Interviewer: The target is an HTH marR-type domain-containing protein from Staphylococcus.

Target sequence: MDVNQLFNSFTELYRPYIKRIQPILDKYDLHTAQFLVLKDIYLHEQTTLVQISKRRSIEKPSARKLLKVLIEQELLIITQGEDKREKLISLSDKGFRVYQEAMDDITAFQESVIDQAALNEKEINAAVQTFEKLKNIL

Starting minibinder: MMERLLAAIARRLERYDGDDPREYAELTLQFAEGLLWVNEGEMTEEEKAEYLAEVERMRRAFLERKARQ

Here is the predicted structure of the unmutated complex.
């Protein structure tokens, strides 16, 4: 078994994928890193800077800079938590709409790639399961 | 800095065309506080206080205008 092949495969896939996603996101004036934070907030509904920083494996100052762009685009709602030092972050109505529209465009691209690669359901499910198991360890 | 943030708030209030101006004013206050939070490192305490006072004036003027319509 050549486990190195597995890890090389996904690291080599990541950059070409991001290069194809960025032009889609340009329509919404978002960089990939900003969109990934927007998506993280969508998935967790209400969250904090610290939680985003941990889940995304980015430094808090970097996360704050990404949030600044999202807030200035009116994509987020910031409210005061029970602890006055803590800000609660969620999507605005505009944030939900922008996320859904961007994800619809991204999904259409992903479906095209899956079709061109002739991947079947069994291959896709096996890959997803593999990535989920690795994510839970890392 | 303060002028840029206040302009963003003014533009947001100007775009409103709904039928629940109180809710929109509350959401706009939340927006204004989010702007302060991510920009506060570049503001003095006096600038922060002046910003919040002007946001409150803008919020009240908005609600008074909508009450007359």

Designer: All structures and binding outcomes here are computer predictions, not measurements.

Interviewer: What do the binder edits Arg4Lys and Trp37Gln do?

Designer: The variant is predicted to bind far worse than the starting design, our baseline. On the binder's first helix, Arg4 forms a salt bridge with target Glu72, though it sits near the like-charged Lys68. On the second, Trp37 lies against target Leu49, Arg64, Leu67, Ile71, Ile78 and Lys87, and makes a backbone hydrogen bond to Arg64. The variant has no reliable placement, probably because glutamine cannot replace that broad ring, though Lys4 may contribute.

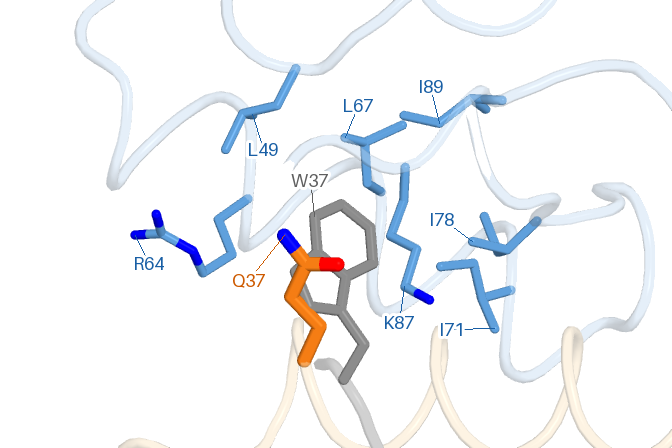
Trp37Gln is shown with target residues including Leu67, Ile71 and Ile78, with the old side chain gray, the new one orange and the target's residues blue. Each close-up shows one of several predicted models, with close polar atoms joined by dashes; the discussion ignores those that don't recur across predictions.

Interviewer: And Leu35Arg with Val38Gln?

Designer: That pair is computed to be strongly unfavorable. Both sit on the second helix, where Leu35 rests against target Glu72, and Val38 against Lys68 and Ile71. With polar replacements, the model cannot settle on a pose, which suggests this face needs nonpolar packing.

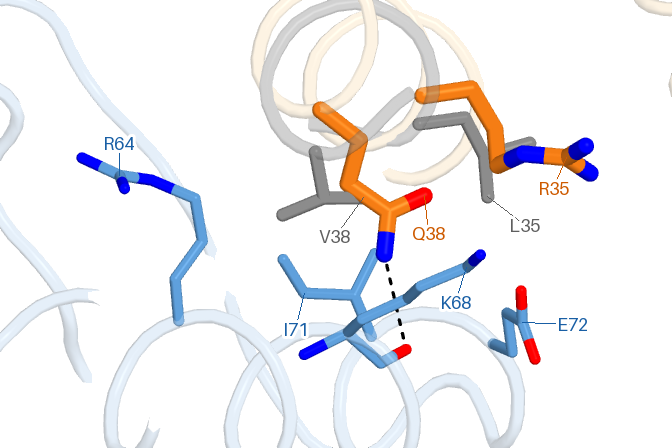
Val38Gln and Leu35Arg appear with target Arg64, Lys68, Ile71 and Glu72.

Interviewer: How about Gly34Ala with Val38Ile?

Designer: This variant is predicted to bind better and becomes the baseline. Gly34 only grazes target Ile71 and Ile78, whereas alanine's methyl sits against Ile78. Ile38 keeps valine's contacts, adds Arg64 and Leu67, and makes a backbone hydrogen bond to Arg64, although binder Trp37 stops packing against that arginine. Each edit adds one carbon, plausibly filling spare room, but their contributions cannot be separated.

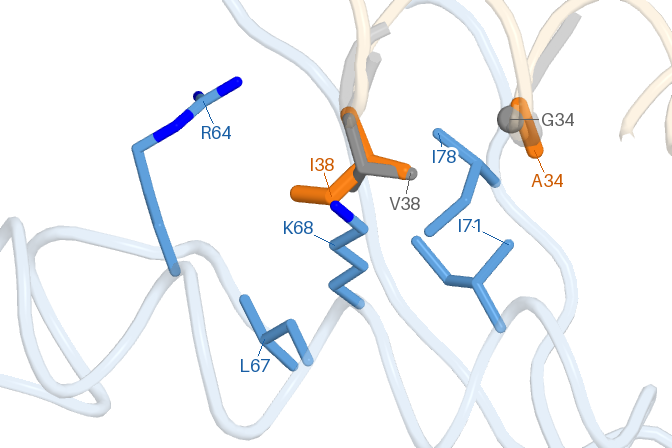
Val38Ile and Gly34Ala are shown with target Arg64, Leu67, Lys68, Ile71 and Ile78.

Interviewer: What happens with Arg15Met and Asn39Gln?

Designer: Predicted binding is much worse, with no dependable pose. Arg15, on the first helix, makes a salt bridge to Glu74 in a target loop, and Asn39 hydrogen-bonds to target Lys68. Methionine removes the charge and glutamine pushes the amide farther out, so either polar link could be at stake.

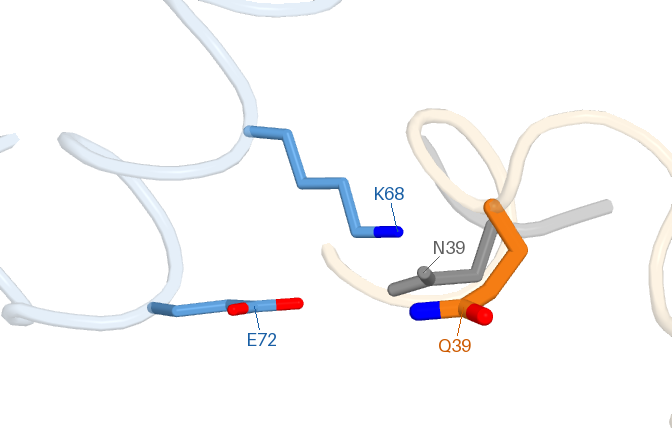
Asn39Gln is shown with target Lys68 and Glu72, with the variant laid onto the earlier design's pose.

Interviewer: And Leu27Glu with Phe31His?

Designer: The pair is computed to be favorable, so both edits enter the baseline. Position 27 has no lasting target contact either way. Phe31, on the second helix, lies against target Glu74, while His31 reaches Ile71 as well. Binder Leu35 also gains Ile71, though binder Glu42 loses a salt bridge to Lys68. Fuller coverage of Ile71 may explain the gain.

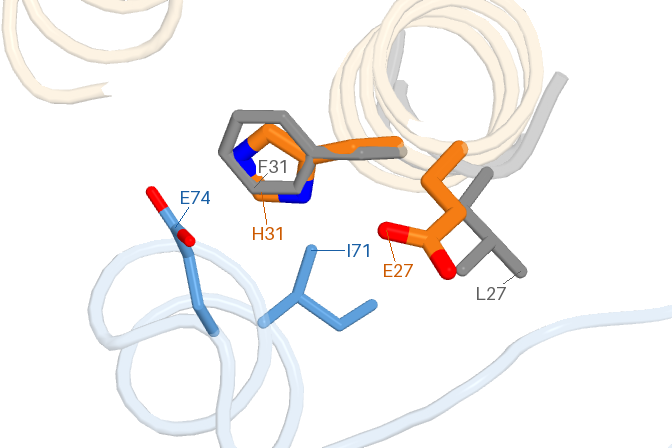
Phe31His and Leu27Glu appear with target Ile71 and Glu74.

Interviewer: What about Asp19Arg and Ala49Glu?

Designer: Predicted binding is essentially unchanged, and the baseline stays. Position 19 is in a binder loop and position 49 on the third helix. Neither engages the target before or after, which probably explains why the charge changes matter so little.

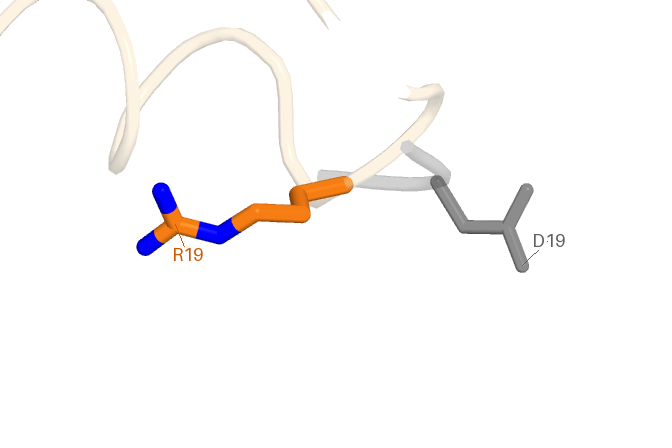
Asp19Arg is shown, with no target residue close enough to draw.

Interviewer: How do His31Arg and Ala34Glu fare?

Designer: They are computed to be highly unfavorable. Arg31 trades histidine's packing for hydrogen bonds to the backbone of target Ile71 and Glu72. Glu34 still touches Ile78 and bonds to its backbone, and the binder's Glu42 bridge returns. However, binder Arg12 stops packing against Glu74, and Leu35 against Ile71. The new polar bonds apparently fail to repay the lost packing and the cost of pulling charges out of water.

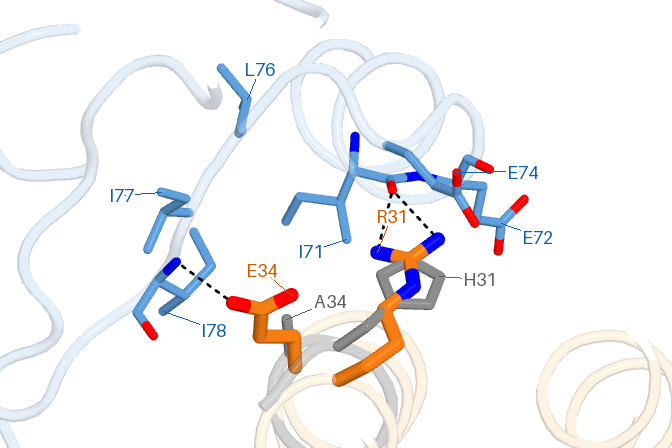
His31Arg and Ala34Glu are shown with target residues including Ile71, Glu72, Glu74 and Ile78.

Interviewer: And Ala34Val with Trp37Tyr?

Designer: The variant is predicted to bind far worse, and its position on the target is uncertain. In the baseline, Ala34 meets target Ile78, while Trp37 covers Ile71, Ile78 and Lys87. Branched valine may crowd its spot, or tyrosine's single ring may cover too little.

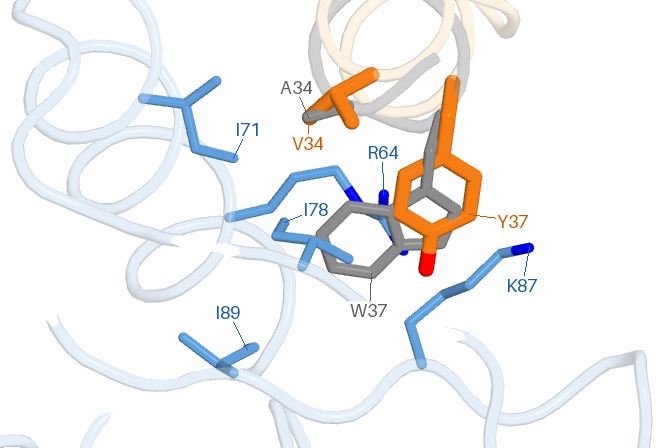
Trp37Tyr and Ala34Val appear with target Arg64, Ile71, Ile78, Lys87 and Ile89.

Interviewer: What comes of Arg15Lys and Ile38Met?

Designer: A large drop in predicted binding. Lys15 keeps the positive charge but loses the bridge to target Glu74, perhaps lacking arginine's reach. Met38 touches Arg64, Lys68 and Ile71, just as isoleucine does, while binder Ala34 gains contact with Ile71 and Leu35 loses it. The missing salt bridge is a reasonable suspect.

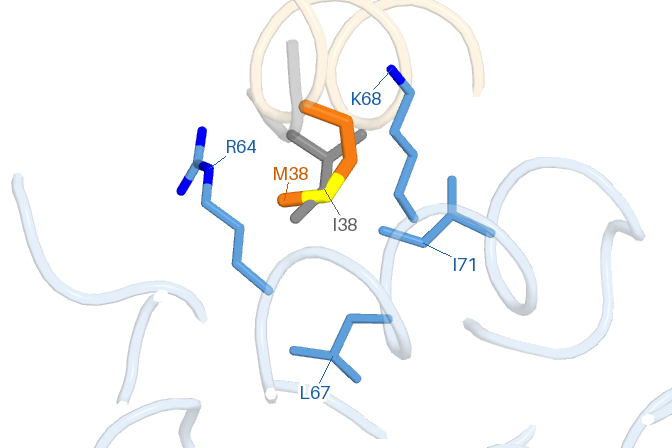
Ile38Met is shown with target Arg64, Leu67, Lys68 and Ile71.

Interviewer: What about His31Arg with Leu35His?

Designer: That combination is computed to be very unfavorable. Arg31 keeps target Glu74 but loses Ile71, and His35 merely brushes Ile71 and Glu72, which leucine sits firmly against. Binder Trp37 gains Ile89 and the Glu42 bridge returns, but these seem not to offset the thinner coverage of Ile71.

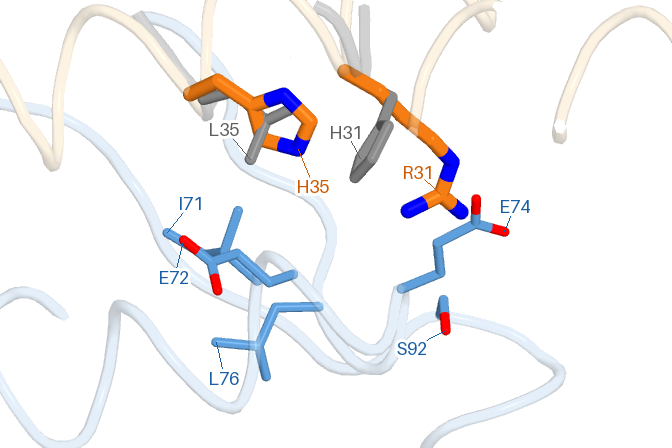
His31Arg and Leu35His appear with target residues including Ile71, Glu72 and Glu74.

Interviewer: And Gln30Glu with Arg65Glu?

Designer: This one is predicted to bind worse. Gln30, on the second helix, skims target Ile77, Ile78 and Thr79, and glutamate loses even that. Position 65, on the third helix, has no stable contact in either form. Both edits make the binder more negative, but the contacts do not really explain the decline.

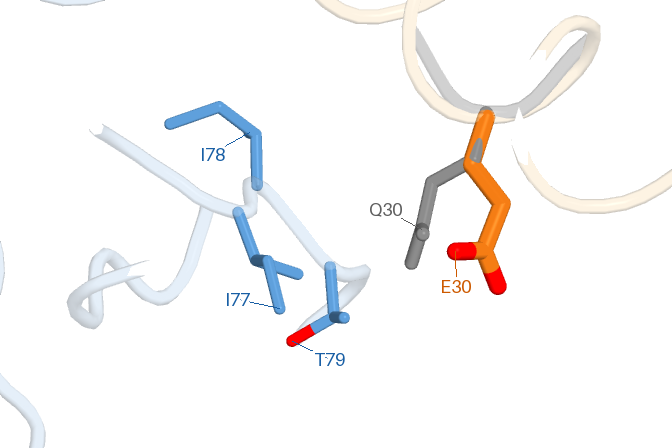
Gln30Glu is shown with target Ile77, Ile78 and Thr79.

Interviewer: How does Gln30Arg do with Ile38Met?

Designer: Predicted binding is worse. Arg30 loses glutamine's light touch on the target. Met38 keeps isoleucine's partners and adds Leu67, but binder Leu35 loses Ile71, as in the earlier Met38 variant. Flexible methionine may support the neighboring packing less well. The decline is smaller here, which fits Lys15 having added to the earlier one.

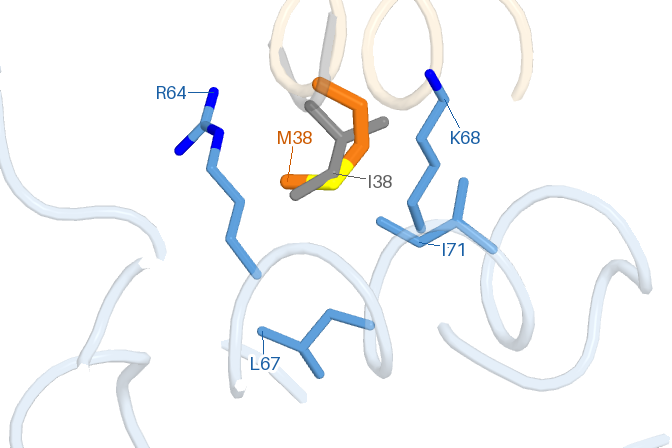
Ile38Met appears with target Arg64, Leu67, Lys68 and Ile71.

Interviewer: What do Arg15Tyr and Ile38Asp give?

Designer: A variant predicted to bind much worse, with no trustworthy pose. Tyrosine cannot form Arg15's salt bridge to target Glu74. Aspartate might seem to suit target Arg64 and Lys68, but it replaces a side chain that also covers Ile71, and burying a charge there is probably costly.

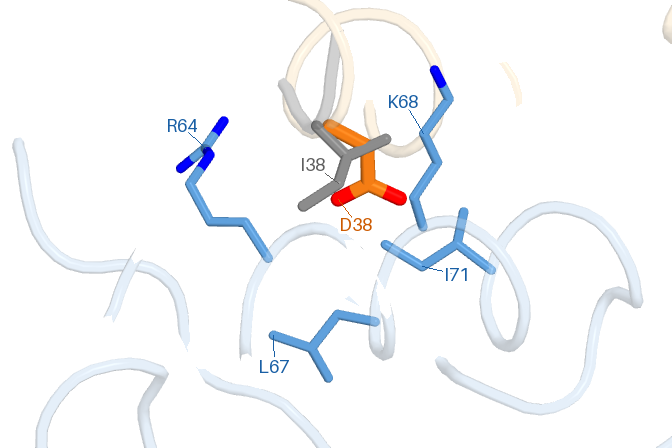
Ile38Asp is shown with target Arg64, Leu67, Lys68 and Ile71, with the variant laid onto the earlier design's pose.

Interviewer: And His31Arg with Glu40Asp?

Designer: The pair is computed to be strongly unfavorable. Either acid at binder position 40 only grazes target Arg64. Arg31 bonds to the backbone of Ile71 and Glu72, and both touches and salt-bridges Glu74. Yet it loses packing against Ile71, as does binder Leu35, and Arg12 stops packing against Glu74. Arg31 has now fared poorly with three different partner edits, which points to the arginine itself.

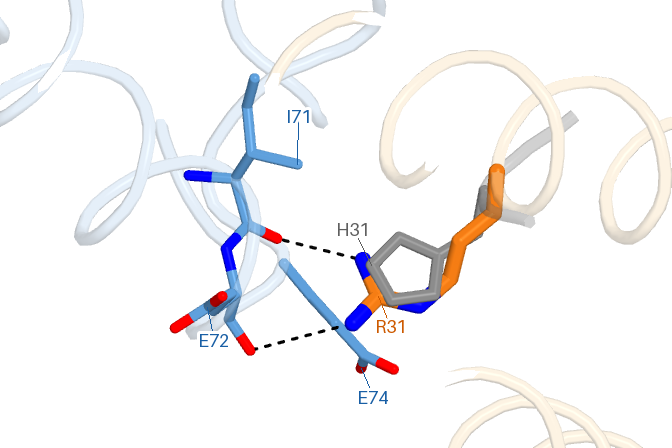
His31Arg appears with target Ile71, Glu72 and Glu74.

Interviewer: What about His31Lys with Ala34Glu?

Designer: Predicted binding falls sharply. Lys31 gives up target Ile71 and Glu74 for a hydrogen bond to the Leu76 backbone, and Glu34 again touches Ile78 and bonds to its backbone. Binder Asn39 and Glu42 gain contacts with Lys68. A flexible, charged chain seems a poor substitute for the ring at 31, although Glu34 may share the blame.

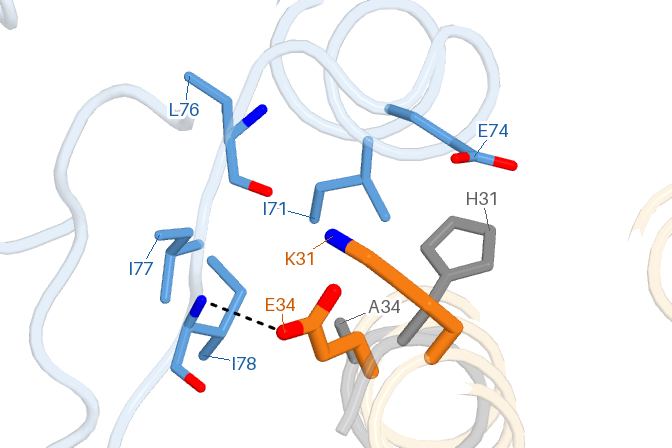
Ala34Glu and His31Lys are shown with target residues including Ile71, Glu74, Leu76 and Ile78.

Interviewer: And Leu35Met with Trp37Glu?

Designer: That variant is predicted to bind far worse, and the model finds no convincing placement. Methionine keeps position 35 nonpolar beside target Ile71 and Glu72. Glutamate is the more drastic change, offering a charge where tryptophan covers Ile71 and Ile78, so it is the likelier cause, even with target Lys87 nearby.

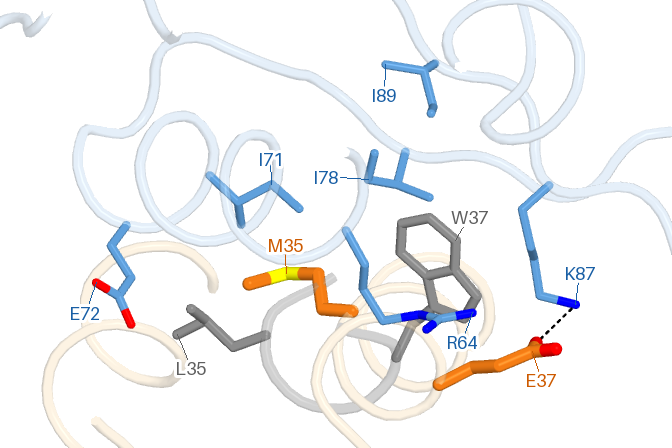
Trp37Glu and Leu35Met appear with target residues including Ile71, Glu72, Ile78 and Lys87.

Interviewer: How about Arg4Met and Arg12Asn?

Designer: These edits are computed to be highly unfavorable. Met4 removes a positive charge near target Lys68 but makes no lasting contact. Arg12, also on the first helix, lies against Glu74 and salt-bridges it, whereas Asn12 offers only a hydrogen bond. Binder Arg15 loses its bridge too, and His31 loses Ile71, suggesting that Arg12 helps hold its neighbors in place.

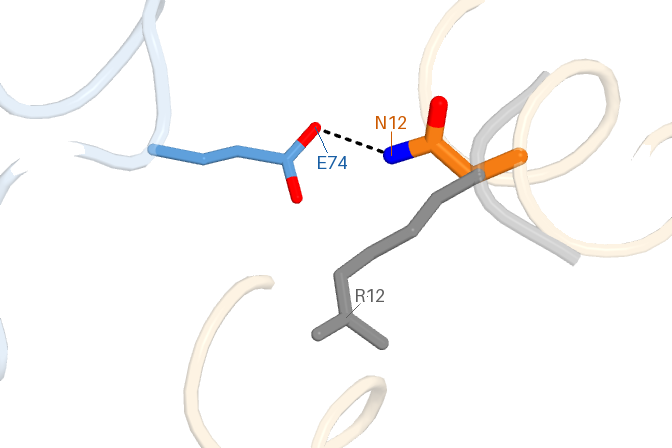
Arg12Asn is shown with target Glu74.

Interviewer: What happens with Ile38Ala and Glu40Gln?

Designer: Binding is predicted to be much worse. Ala38 keeps target Lys68 but loses Arg64 and Ile71, while position 40 still only skims Arg64. Binder Asn39 and Glu42 gain contacts with Lys68, and Arg12 stops packing against Glu74. Alanine probably leaves a gap that isoleucine fills.

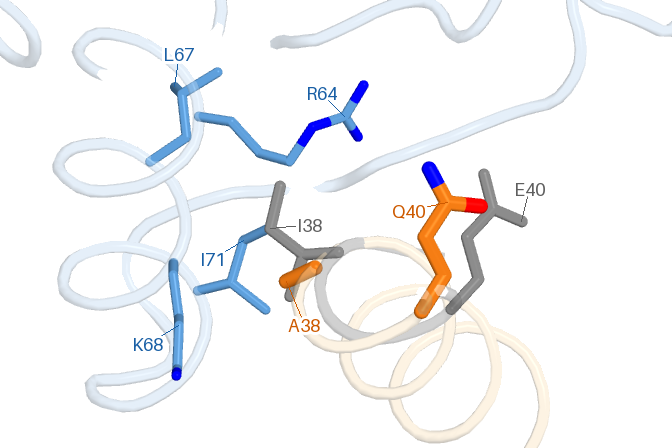
Ile38Ala and Glu40Gln appear with target Arg64, Leu67, Lys68 and Ile71.

Interviewer: And Ala8Leu with His31Trp?

Designer: The variant is predicted to bind better and becomes the baseline. Ala8, on the first helix, has no steady partner, but leucine reaches target Glu72. Trp31 lies against Glu72 and Glu74, and replaces histidine's packing against Ile71 with a hydrogen bond to its backbone. Binder Glu42 regains its bridge to Lys68. Tryptophan offers both a broad ring and a hydrogen-bond donor, which may suit this spot, though Leu8 could account for the gain as well.

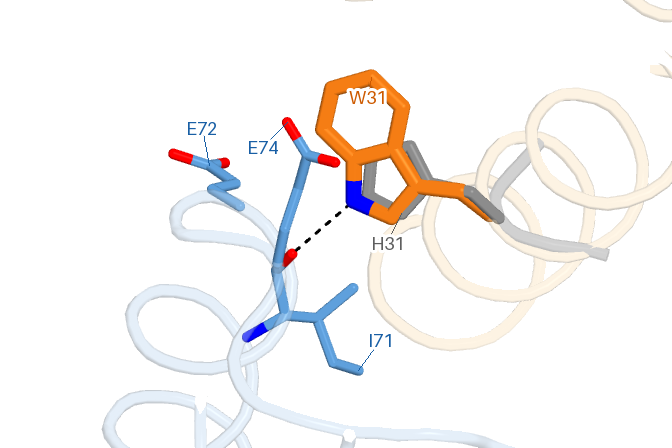
His31Trp is shown with target Ile71, Glu72 and Glu74.

Interviewer: Which design is best overall?

Designer: That last variant, which carries Ala8Leu, Leu27Glu, Phe31Trp, Gly34Ala and Val38Ile relative to the start. It is predicted to bind far better than the starting design, with a confidently modelled interface.

Final sequence: MMERLLALIARRLERYDGDDPREYAEETLQWAEALLWINEGEMTEEEKAEYLAEVERMRRAFLERKARQ

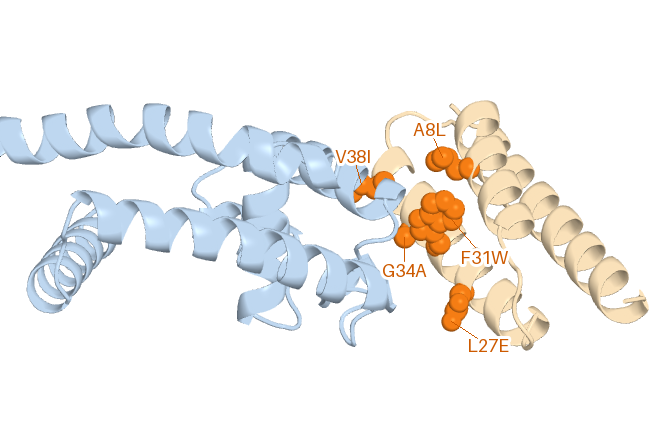
The whole final complex is shown with the target pale blue, the binder pale orange and the side chains that differ from the start as orange spheres.

Interviewer: So what does this target want from a binder?

Designer: The predictions favor nonpolar coverage of target Ile71, Ile78 and their neighbors by the binder's second helix. That means tryptophan at 37, isoleucine at 38, leucine at 35, a small alanine at 34 and an aromatic ring at 31. Tryptophan there, together with Leu8 against target Glu72, does best.

Around that core, they favor complementary polar groups on the binder: Arg12 and Arg15 for target Glu74, Arg4 for Glu72, and Asn39 and Glu42 for Lys68.

They argue against replacing Trp37, shrinking Ile38, disturbing the arginines at Glu74, or putting charges at 31, 34, 35, 37 or 38, even where new hydrogen bonds form. Because the edits come in pairs, these preferences are inferred from patterns across variants.